# Side-chain swaps in a nanobody against a Devosia peroxiredoxin

The target is a thioredoxin-dependent peroxiredoxin from Devosia.

Target sequence: MTQLKIGDIAPDFTLPRDDGSTVTLSALRGQPVVIFFYPEDDSGGCTDENREFSELAADFANRDAALIGISPDDLDKHRKFRAKYGLTVPLVADPEHKAIAGFGLWQLKKLYGREFMGLVRTSFIIGADGRVAAIVRATRIKGHAAKMLEALDGVLSGGAGKARKGGSR

Starting nanobody, numbered sequentially along the chain: QVQLVESGGGLVRPGGSLRLSCAASGSISRFNGMGWYRQAPGKQRELVARISRSGRTNYADSVKGRFTISRDNAKNAVYLQMNSLKPEDTAVYYCNAVRLAALLRTYWGQGTQVTVSS

Structure prediction before any mutation:
Amino acid sequence: MTQLKIGDIAPDFTLPRDDGSTVTLSALRGQPVVIFFYPEDDSGGCTDENREFSELAADFANRDAALIGISPDDLDKHRKFRAKYGLTVPLVADPEHKAIAGFGLWQLKKLYGREFMGLVRTSFIIGADGRVAAIVRATRIKGHAAKMLEALDGVLSGGAGKARKGGSR
Amino acid sequence: QVQLVESGGGLVRPGGSLRLSCAASGSISRFNGMGWYRQAPGKQRELVARISRSGRTNYADSVKGRFTISRDNAKNAVYLQMNSLKPEDTAVYYCNAVRLAALLRTYWGQGTQVTVSS
Repeated sequence: MTQLKIGDIAPDFTLPRDDGSTVTLSALRGQPVVIFFYPEDDSGGCTDENREFSELAADFANRDAALIGISPDDLDKHRKFRAKYGLTVPLVADPEHKAIAGFGLWQLKKLYGREFMGLVRTSFIIGADGRVAAIVRATRIKGHAAKMLEALDGVLSGGAGKARKGGSR
Repeated sequence: QVQLVESGGGLVRPGGSLRLSCAASGSISRFNGMGWYRQAPGKQRELVARISRSGRTNYADSVKGRFTISRDNAKNAVYLQMNSLKPEDTAVYYCNAVRLAALLRTYWGQGTQVTVSS
């Protein structure tokens, strides 16, 4: 399994979103794209994360950055999730793990002696050129959306530096 | 709903020039970016050029120095001046617009054929 590194061309995908349209990553060239991958709709942490990104959605848009959330949940779950919490971030369905696996986030995990495949919660900034500009592991959910906004500002002000990560201050 | 209509495609000899136009049915000042993609038979659609609301441009490496993108907010149009055309520029060219406010929205035109051939 190949891990993405800063500077790599991000794998393309075309996936459905909760409003009935599709998102194609390569169709978003010319502006930054912020992608947050999360394991499950309507779980405590993932709900907080999506609500925090929704609260900041205008701030990402003001920086001319696209913002999308991707999880393995299907469209019906995404629609219910959006309606329940009033979310304002595009929710992209990846039940076959196309983008999740392409970004190297579908990994073998071991818990209590059991092995299973699972999503590693990670967020990316893809630069206007389609290359990975930042990779931020979401170790704390609270404040992660704000951390991604800071990382975006860092990418925009200094360009894509290999040593730069979200929350580097 | 915004509609994008391309024009200006056609047949041209290598080394020639074409100017593509993309007319929008509504104000383009609300788009965060507009641009041109192209797709040759059997290939994936690729970015050619994009211009942001602030005027920042991005070009594919294969067209830098030969193509120039511009926008005219008063005319609700985006233009692509294509100079020094090569056979590998042959493709359907699509106008694209992106609106990021509230929710991500993308808009596509129907495309215009550009053929560069002897």

All structures and binding outcomes described here come from computation, and none has been measured.

## Trial 1: Leu104→Tyr

Swapping Leu104→Tyr in the nanobody's CDR3 is predicted to diminish binding. In the starting design, Leu104 rests against the target's Leu28, while its backbone forms a hydrogen bond with the target's Arg17. The tyrosine variant cannot be placed reliably, so its contacts are unknown. A long, rigid ring with a polar tip may fit poorly where leucine sits. The starting design remains the current lead.

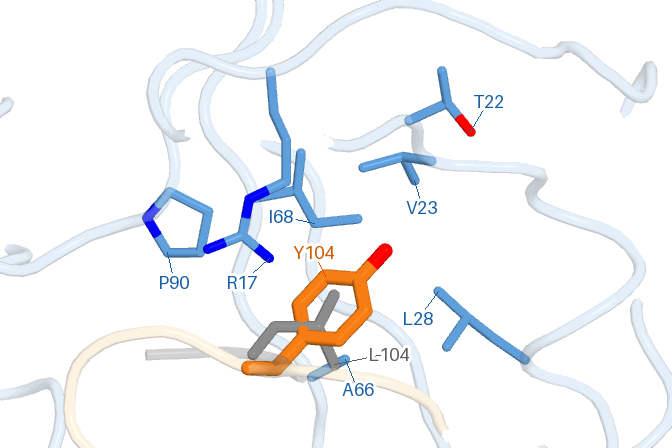
Leu104→Tyr near the target's Arg17, Val23 and Leu28, with the old side chain in gray, the new one in orange and target residues in blue. The close-ups each come from a single predicted structure, whose polar contacts are dashed; a bond that most other predictions lack is treated as absent in the text.

## Trial 2: Leu104→Ile

Leu104→Ile brings a large predicted loss, and again no dependable bound structure emerges. Isoleucine matches leucine in size and hydrophobicity but branches closer to the backbone. That shape could disturb either the fit against the target's Leu28 or the backbone geometry needed to bond with Arg17. Hydrophobicity alone seems insufficient, and leucine stays.

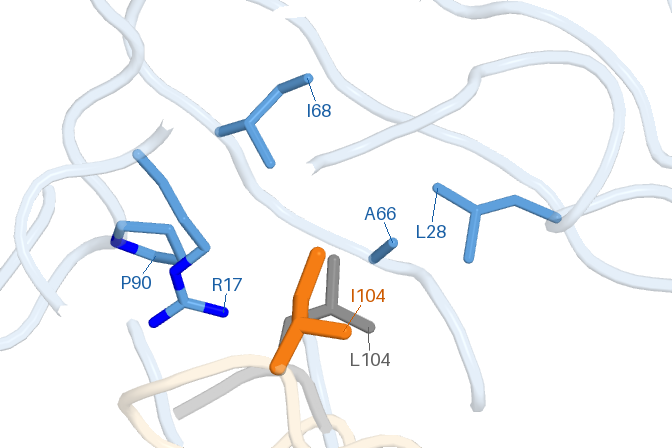
Leu104→Ile with the target's Arg17, Leu28 and Ala66.

## Trial 3: Leu104→Asp

Leu104→Asp is predicted to diminish binding sharply, leaving the binding arrangement uncertain. Aspartate might seem a natural partner for the target's Arg17, but the original bond uses the nanobody's backbone. The side chain meets the target's nonpolar Leu28, where burying a charge would be costly. Together, these swaps suggest that the site needs both leucine's shape and its hydrophobicity, and the current lead keeps it.

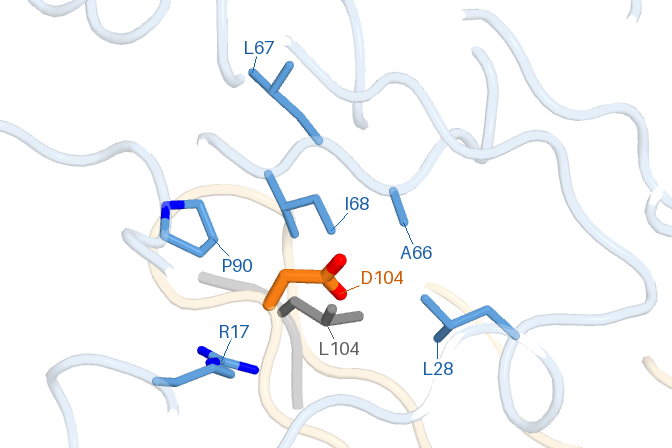
Leu104→Asp with the target's Arg17, Leu28 and Ile68.

## Trial 4: Val98→Ile

Val98→Ile, also in CDR3, is predicted to boost binding. Valine only grazes the target's Gln31, whereas isoleucine also reaches Ala27 and Leu28 in a target helix. These contacts remain light, but the extra carbon plausibly fills a small gap while preserving valine's branching pattern. This variant becomes the current lead.

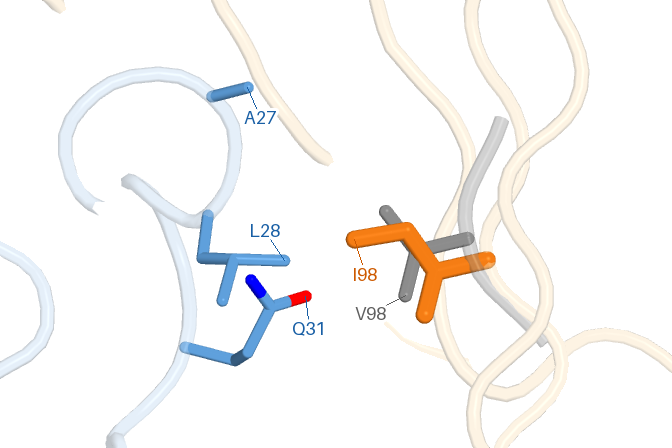
Val98→Ile with the target's Ala27, Leu28 and Gln31.

## Trial 5: Arg105→Asp

A large predicted loss follows Arg105→Asp in CDR3. In the current lead, Arg105 merely brushes the target's Arg17, although in the starting design it forms a salt bridge with the target's Asp19. The aspartate variant has no trustworthy modelled position on the target. Repulsion from Asp19 is a possible cause, outweighing any attraction to Arg17. Arginine is retained.

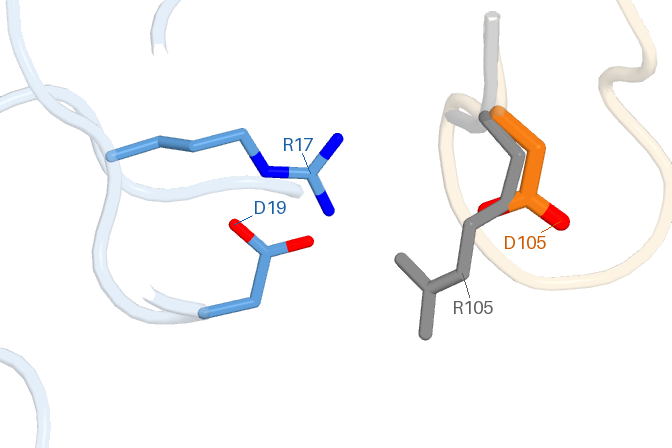
Arg105→Asp with the target's Arg17 and Asp19.

## Trial 6: Leu100→Gly

Leu100→Gly is predicted to diminish binding greatly. This CDR3 leucine lies against the target's Ala61, Asp64, Ala65 and Ala66, a stretch running from a helix through a loop into a strand. With glycine, the model settles on no convincing complex. Removing the side chain presumably uncovers this alanine-rich patch and may also loosen CDR3. The swap is dropped.

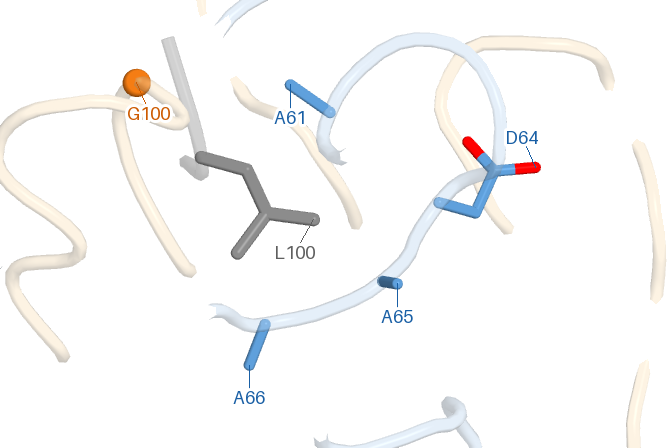
Leu100→Gly with the target's Ala61, Asp64, Ala65 and Ala66.

## Trial 7: Leu100→Phe

Leu100→Phe gives a predicted loss. Phenylalanine covers the same target residues as leucine and adds Gln31, but other contacts shift. The nanobody's Ser52 and Ser54 gain hydrogen bonds to the target's Asp64, with Ser52 also pressing against it. Meanwhile, the nanobody's Asn32 loses its bond to Asp64, and its Leu103 leaves the target's Arg82 and Thr88.

The ring may be bulky enough to nudge the whole interface. Leucine, intermediate in size between glycine and phenylalanine, appears to fit best and stays.

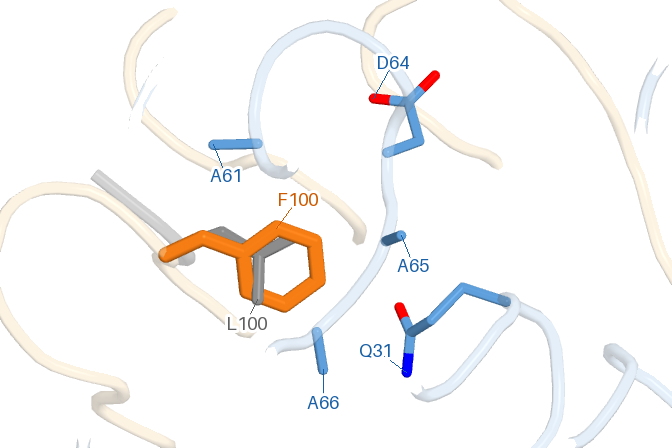
Leu100→Phe with the target's Gln31, Ala61, Asp64 and Ala66.

## Trial 8: Ala102→Ser

Predicted binding is essentially unchanged by Ala102→Ser. Either residue at this CDR3 position makes only glancing contact with the target's Thr88, and the added hydroxyl finds no target partner. The position probably lies at the rim of the interface. The current lead keeps alanine.

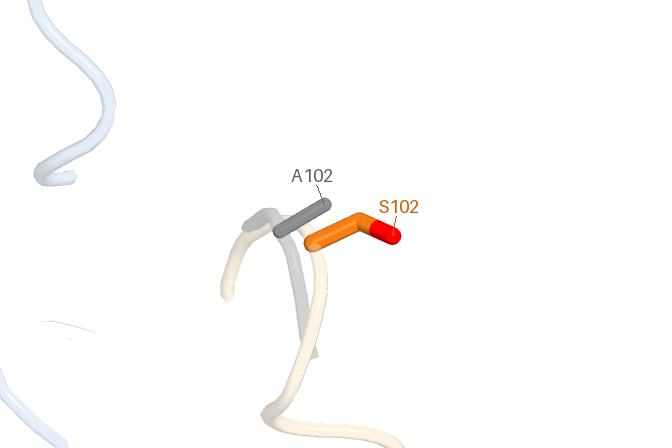
Ala102→Ser, with no target residue near enough to be drawn.

## Trial 9: Leu103→Phe

Leu103→Phe in CDR3 produces no clear predicted gain or loss. Leucine lies against the target's Arg82, Thr88, Val89 and Pro90. Phenylalanine keeps Arg82 but trades the others for Arg17 and Asp19. Since the partners change so freely, neither arrangement may contribute much. The swap is not adopted.

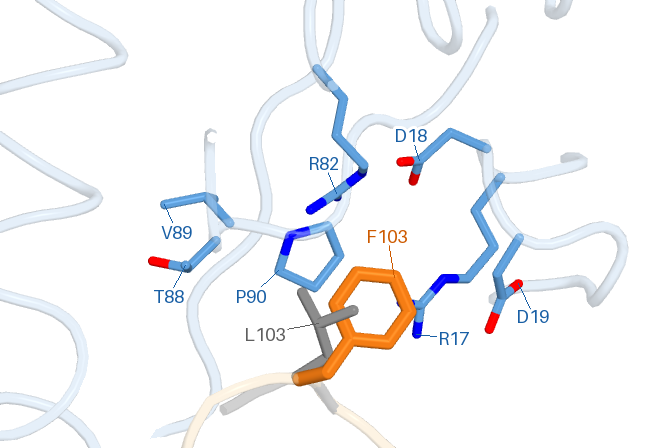
Leu103→Phe with the target's Arg17, Asp19, Arg82, Thr88 and Pro90.

## Trial 10: Asn58→Phe

Asn58→Phe in CDR2 yields a predicted gain. Asparagine contacts only the target's Gly30, while phenylalanine extends from Gly30 to Ala128 and Asp129 in another target loop. Glycine and alanine leave the backbone accessible, which suits a flat ring, and spanning both loops probably buries more surface. Phe58 joins Ile98 in the current lead.

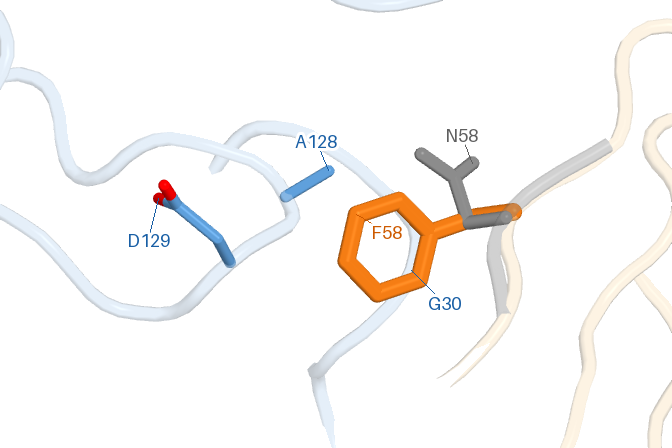
Asn58→Phe with the target's Gly30, Ala128 and Asp129.

## Trial 11: Phe58→Ala

Phe58→Ala is predicted to diminish binding substantially. Alanine loses the target's Ala128 and Asp129 and scarcely reaches Gly30. With both asparagine and alanine predicted to fall short of phenylalanine, the likely requirement is a side chain broad enough to cover both loops. Phe58 is kept.

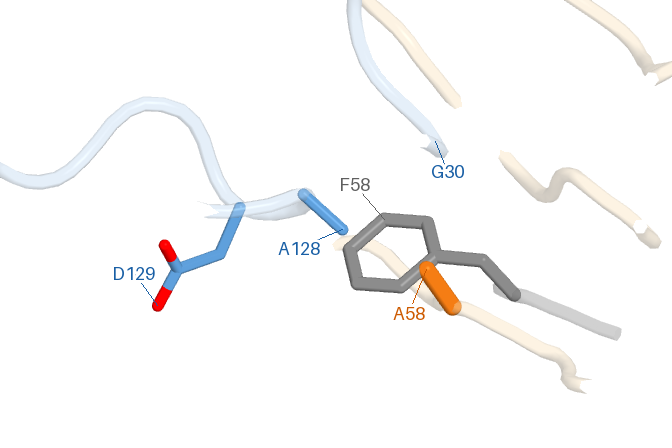
Phe58→Ala with the target's Gly30, Ala128 and Asp129.

## Trial 12: Arg50→Tyr

Arg50→Tyr in CDR2 leaves predicted binding about level. Arginine donates a hydrogen bond to the backbone of the target's Arg29 and lies over Gly30. Tyrosine gives up that bond but covers Gly30 and Gln31, forming a hydrogen bond with the latter. The exchange appears even, suggesting that reach and hydrogen bonding matter more here than positive charge. Arg50 remains.

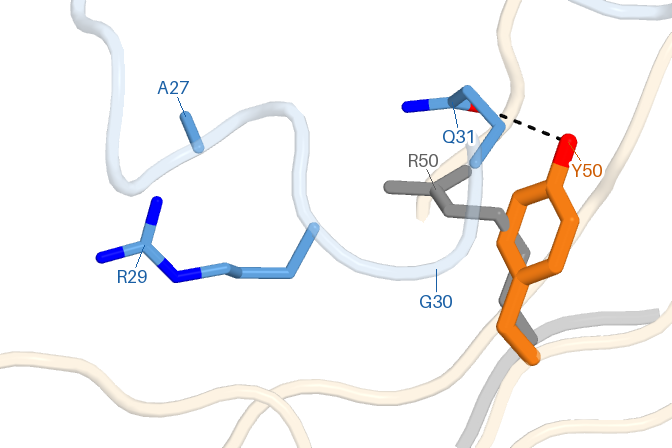
Arg50→Tyr with the target's Arg29, Gly30 and Gln31.

## Trial 13: Ala102→His

Ala102→His is predicted to make little difference to binding. Alanine's faint contact with the target's Thr88 disappears, and histidine finds no lasting replacement. As with serine, the result fits a CDR3 position that mostly faces solvent. The current lead is unchanged.

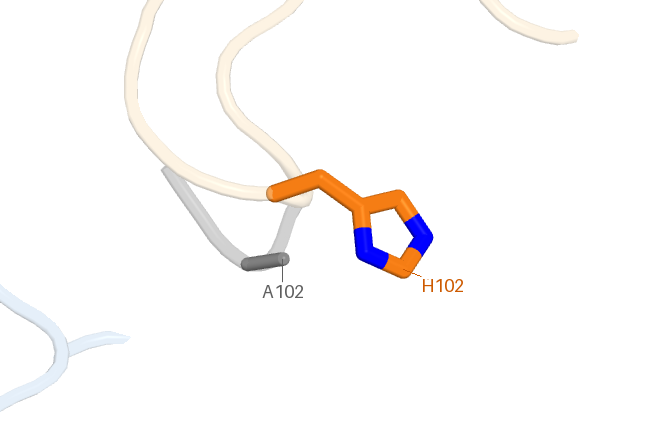
Ala102→His, with no target residue within drawing range.

## Trial 14: Thr57→Gln

With Thr57→Gln in CDR2, predicted binding holds steady. Neither residue maintains contact with the target, so the longer polar side chain has no evident partner to exploit. Threonine stays.

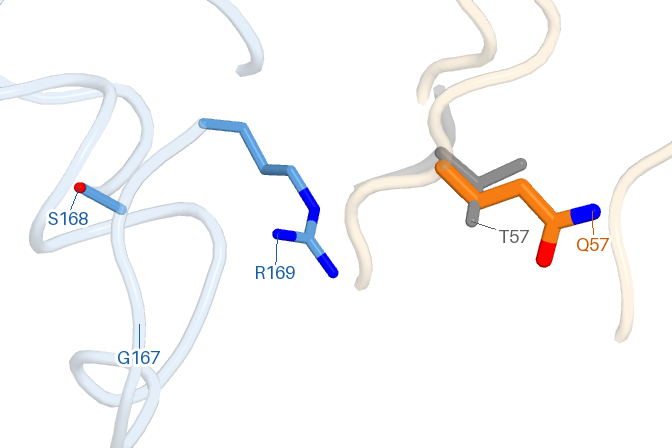
Thr57→Gln with the target's Gly167, Ser168 and Arg169.

## Trial 15: Leu103→Gly

Leu103→Gly is predicted to boost binding. In the current lead, leucine sits against the target's Thr88, Val89 and Pro90, whereas glycine only skims Thr88 and Pro90. Elsewhere, the nanobody's Asn32 now presses against the target's Asp64, and its Ile98 against Gln31.

The local contacts do not explain the gain. Losing bulk, or gaining backbone freedom, may let the rest of the nanobody seat more closely, an advantage that phenylalanine would not offer. Gly103 enters the current lead.

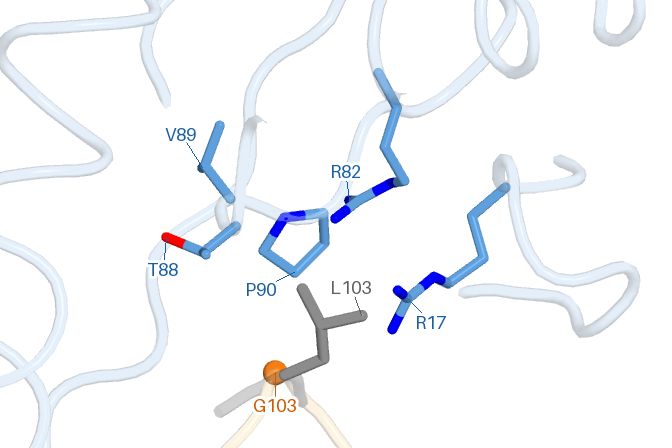
Leu103→Gly with the target's Thr88, Val89 and Pro90.

## Trial 16: Ser52→Thr

A predicted gain accompanies Ser52→Thr in CDR2. Serine makes only slight contact with the target's Asp64, while threonine fits snugly against it. The nanobody's Ser54 also gains hydrogen bonds to Asp64, including one through its backbone, and its Arg50 settles against the target's Gln31. Threonine's extra methyl group may fill a gap and steady CDR2 in a position suited to these interactions. The swap is carried forward.

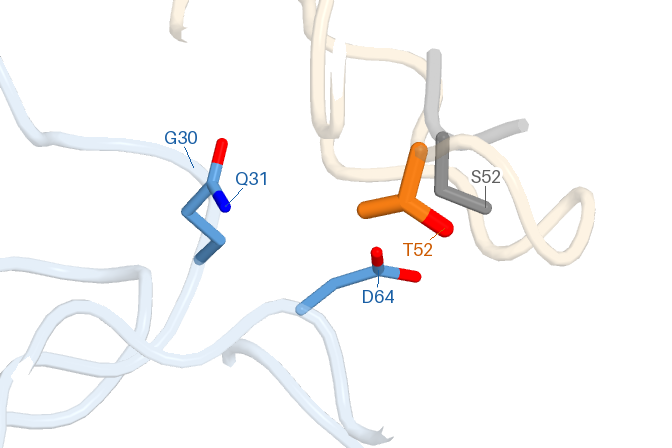
Ser52→Thr with the target's Gly30, Gln31 and Asp64.

## The final design: Ser52→Thr/Asn58→Phe/Val98→Ile/Leu103→Gly

The best design overall combines these swaps. It shows a large predicted gain over the starting nanobody, and its interface is modelled with confidence.

Final nanobody: QVQLVESGGGLVRPGGSLRLSCAASGSISRFNGMGWYRQAPGKQRELVARITRSGRTFYADSVKGRFTISRDNAKNAVYLQMNSLKPEDTAVYYCNAIRLAAGLRTYWGQGTQVTVSS

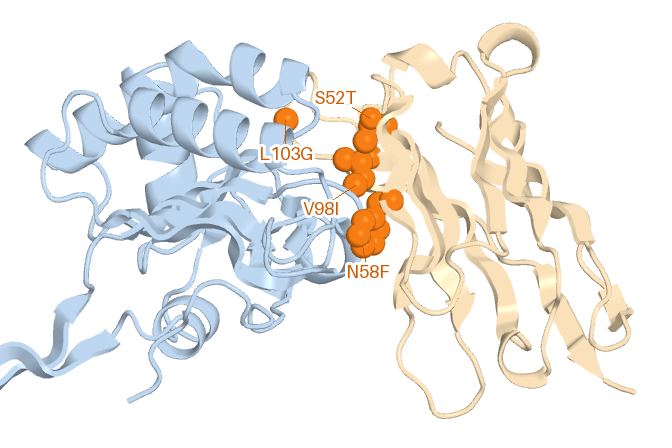
The final complex, with the target in pale blue, the nanobody in pale orange and side chains that differ from the start as orange spheres.

## What this target wants from a binder

The predictions favor closely fitted hydrophobic side chains in CDR3. Leucine at nanobody position 100 covers the target's Ala61 and Asp64 to Ala66. Leucine at 104 meets the target's Val23, Leu28 and Ala66 in the final model, with its backbone bonded to Arg17. Isoleucine at 98 fills in against the target's Leu28 and Gln31. In CDR2, a broad ring at 58 is favored for spanning the target's Gly30, Ala128 and Asp129.

Polar contacts accompany this packing. The target's Asp64 accepts hydrogen bonds from the nanobody's Asn32 and Ser54, with threonine favored against it at 52. The target backbone around Ala27 and Arg29 bonds to the nanobody's Arg50 and its untested framework residue Tyr37, although tyrosine at 50 is predicted to serve about as well. The nanobody's Arg105 pairs with the target's Asp19 despite the like charge of nearby Arg17.

Nanobody positions 57 and 102 tolerate the swaps tried, and 103 fares best as glycine. The predictions argue against tyrosine, isoleucine or aspartate at 104, aspartate at 105, glycine or phenylalanine at 100, and a small side chain at 58.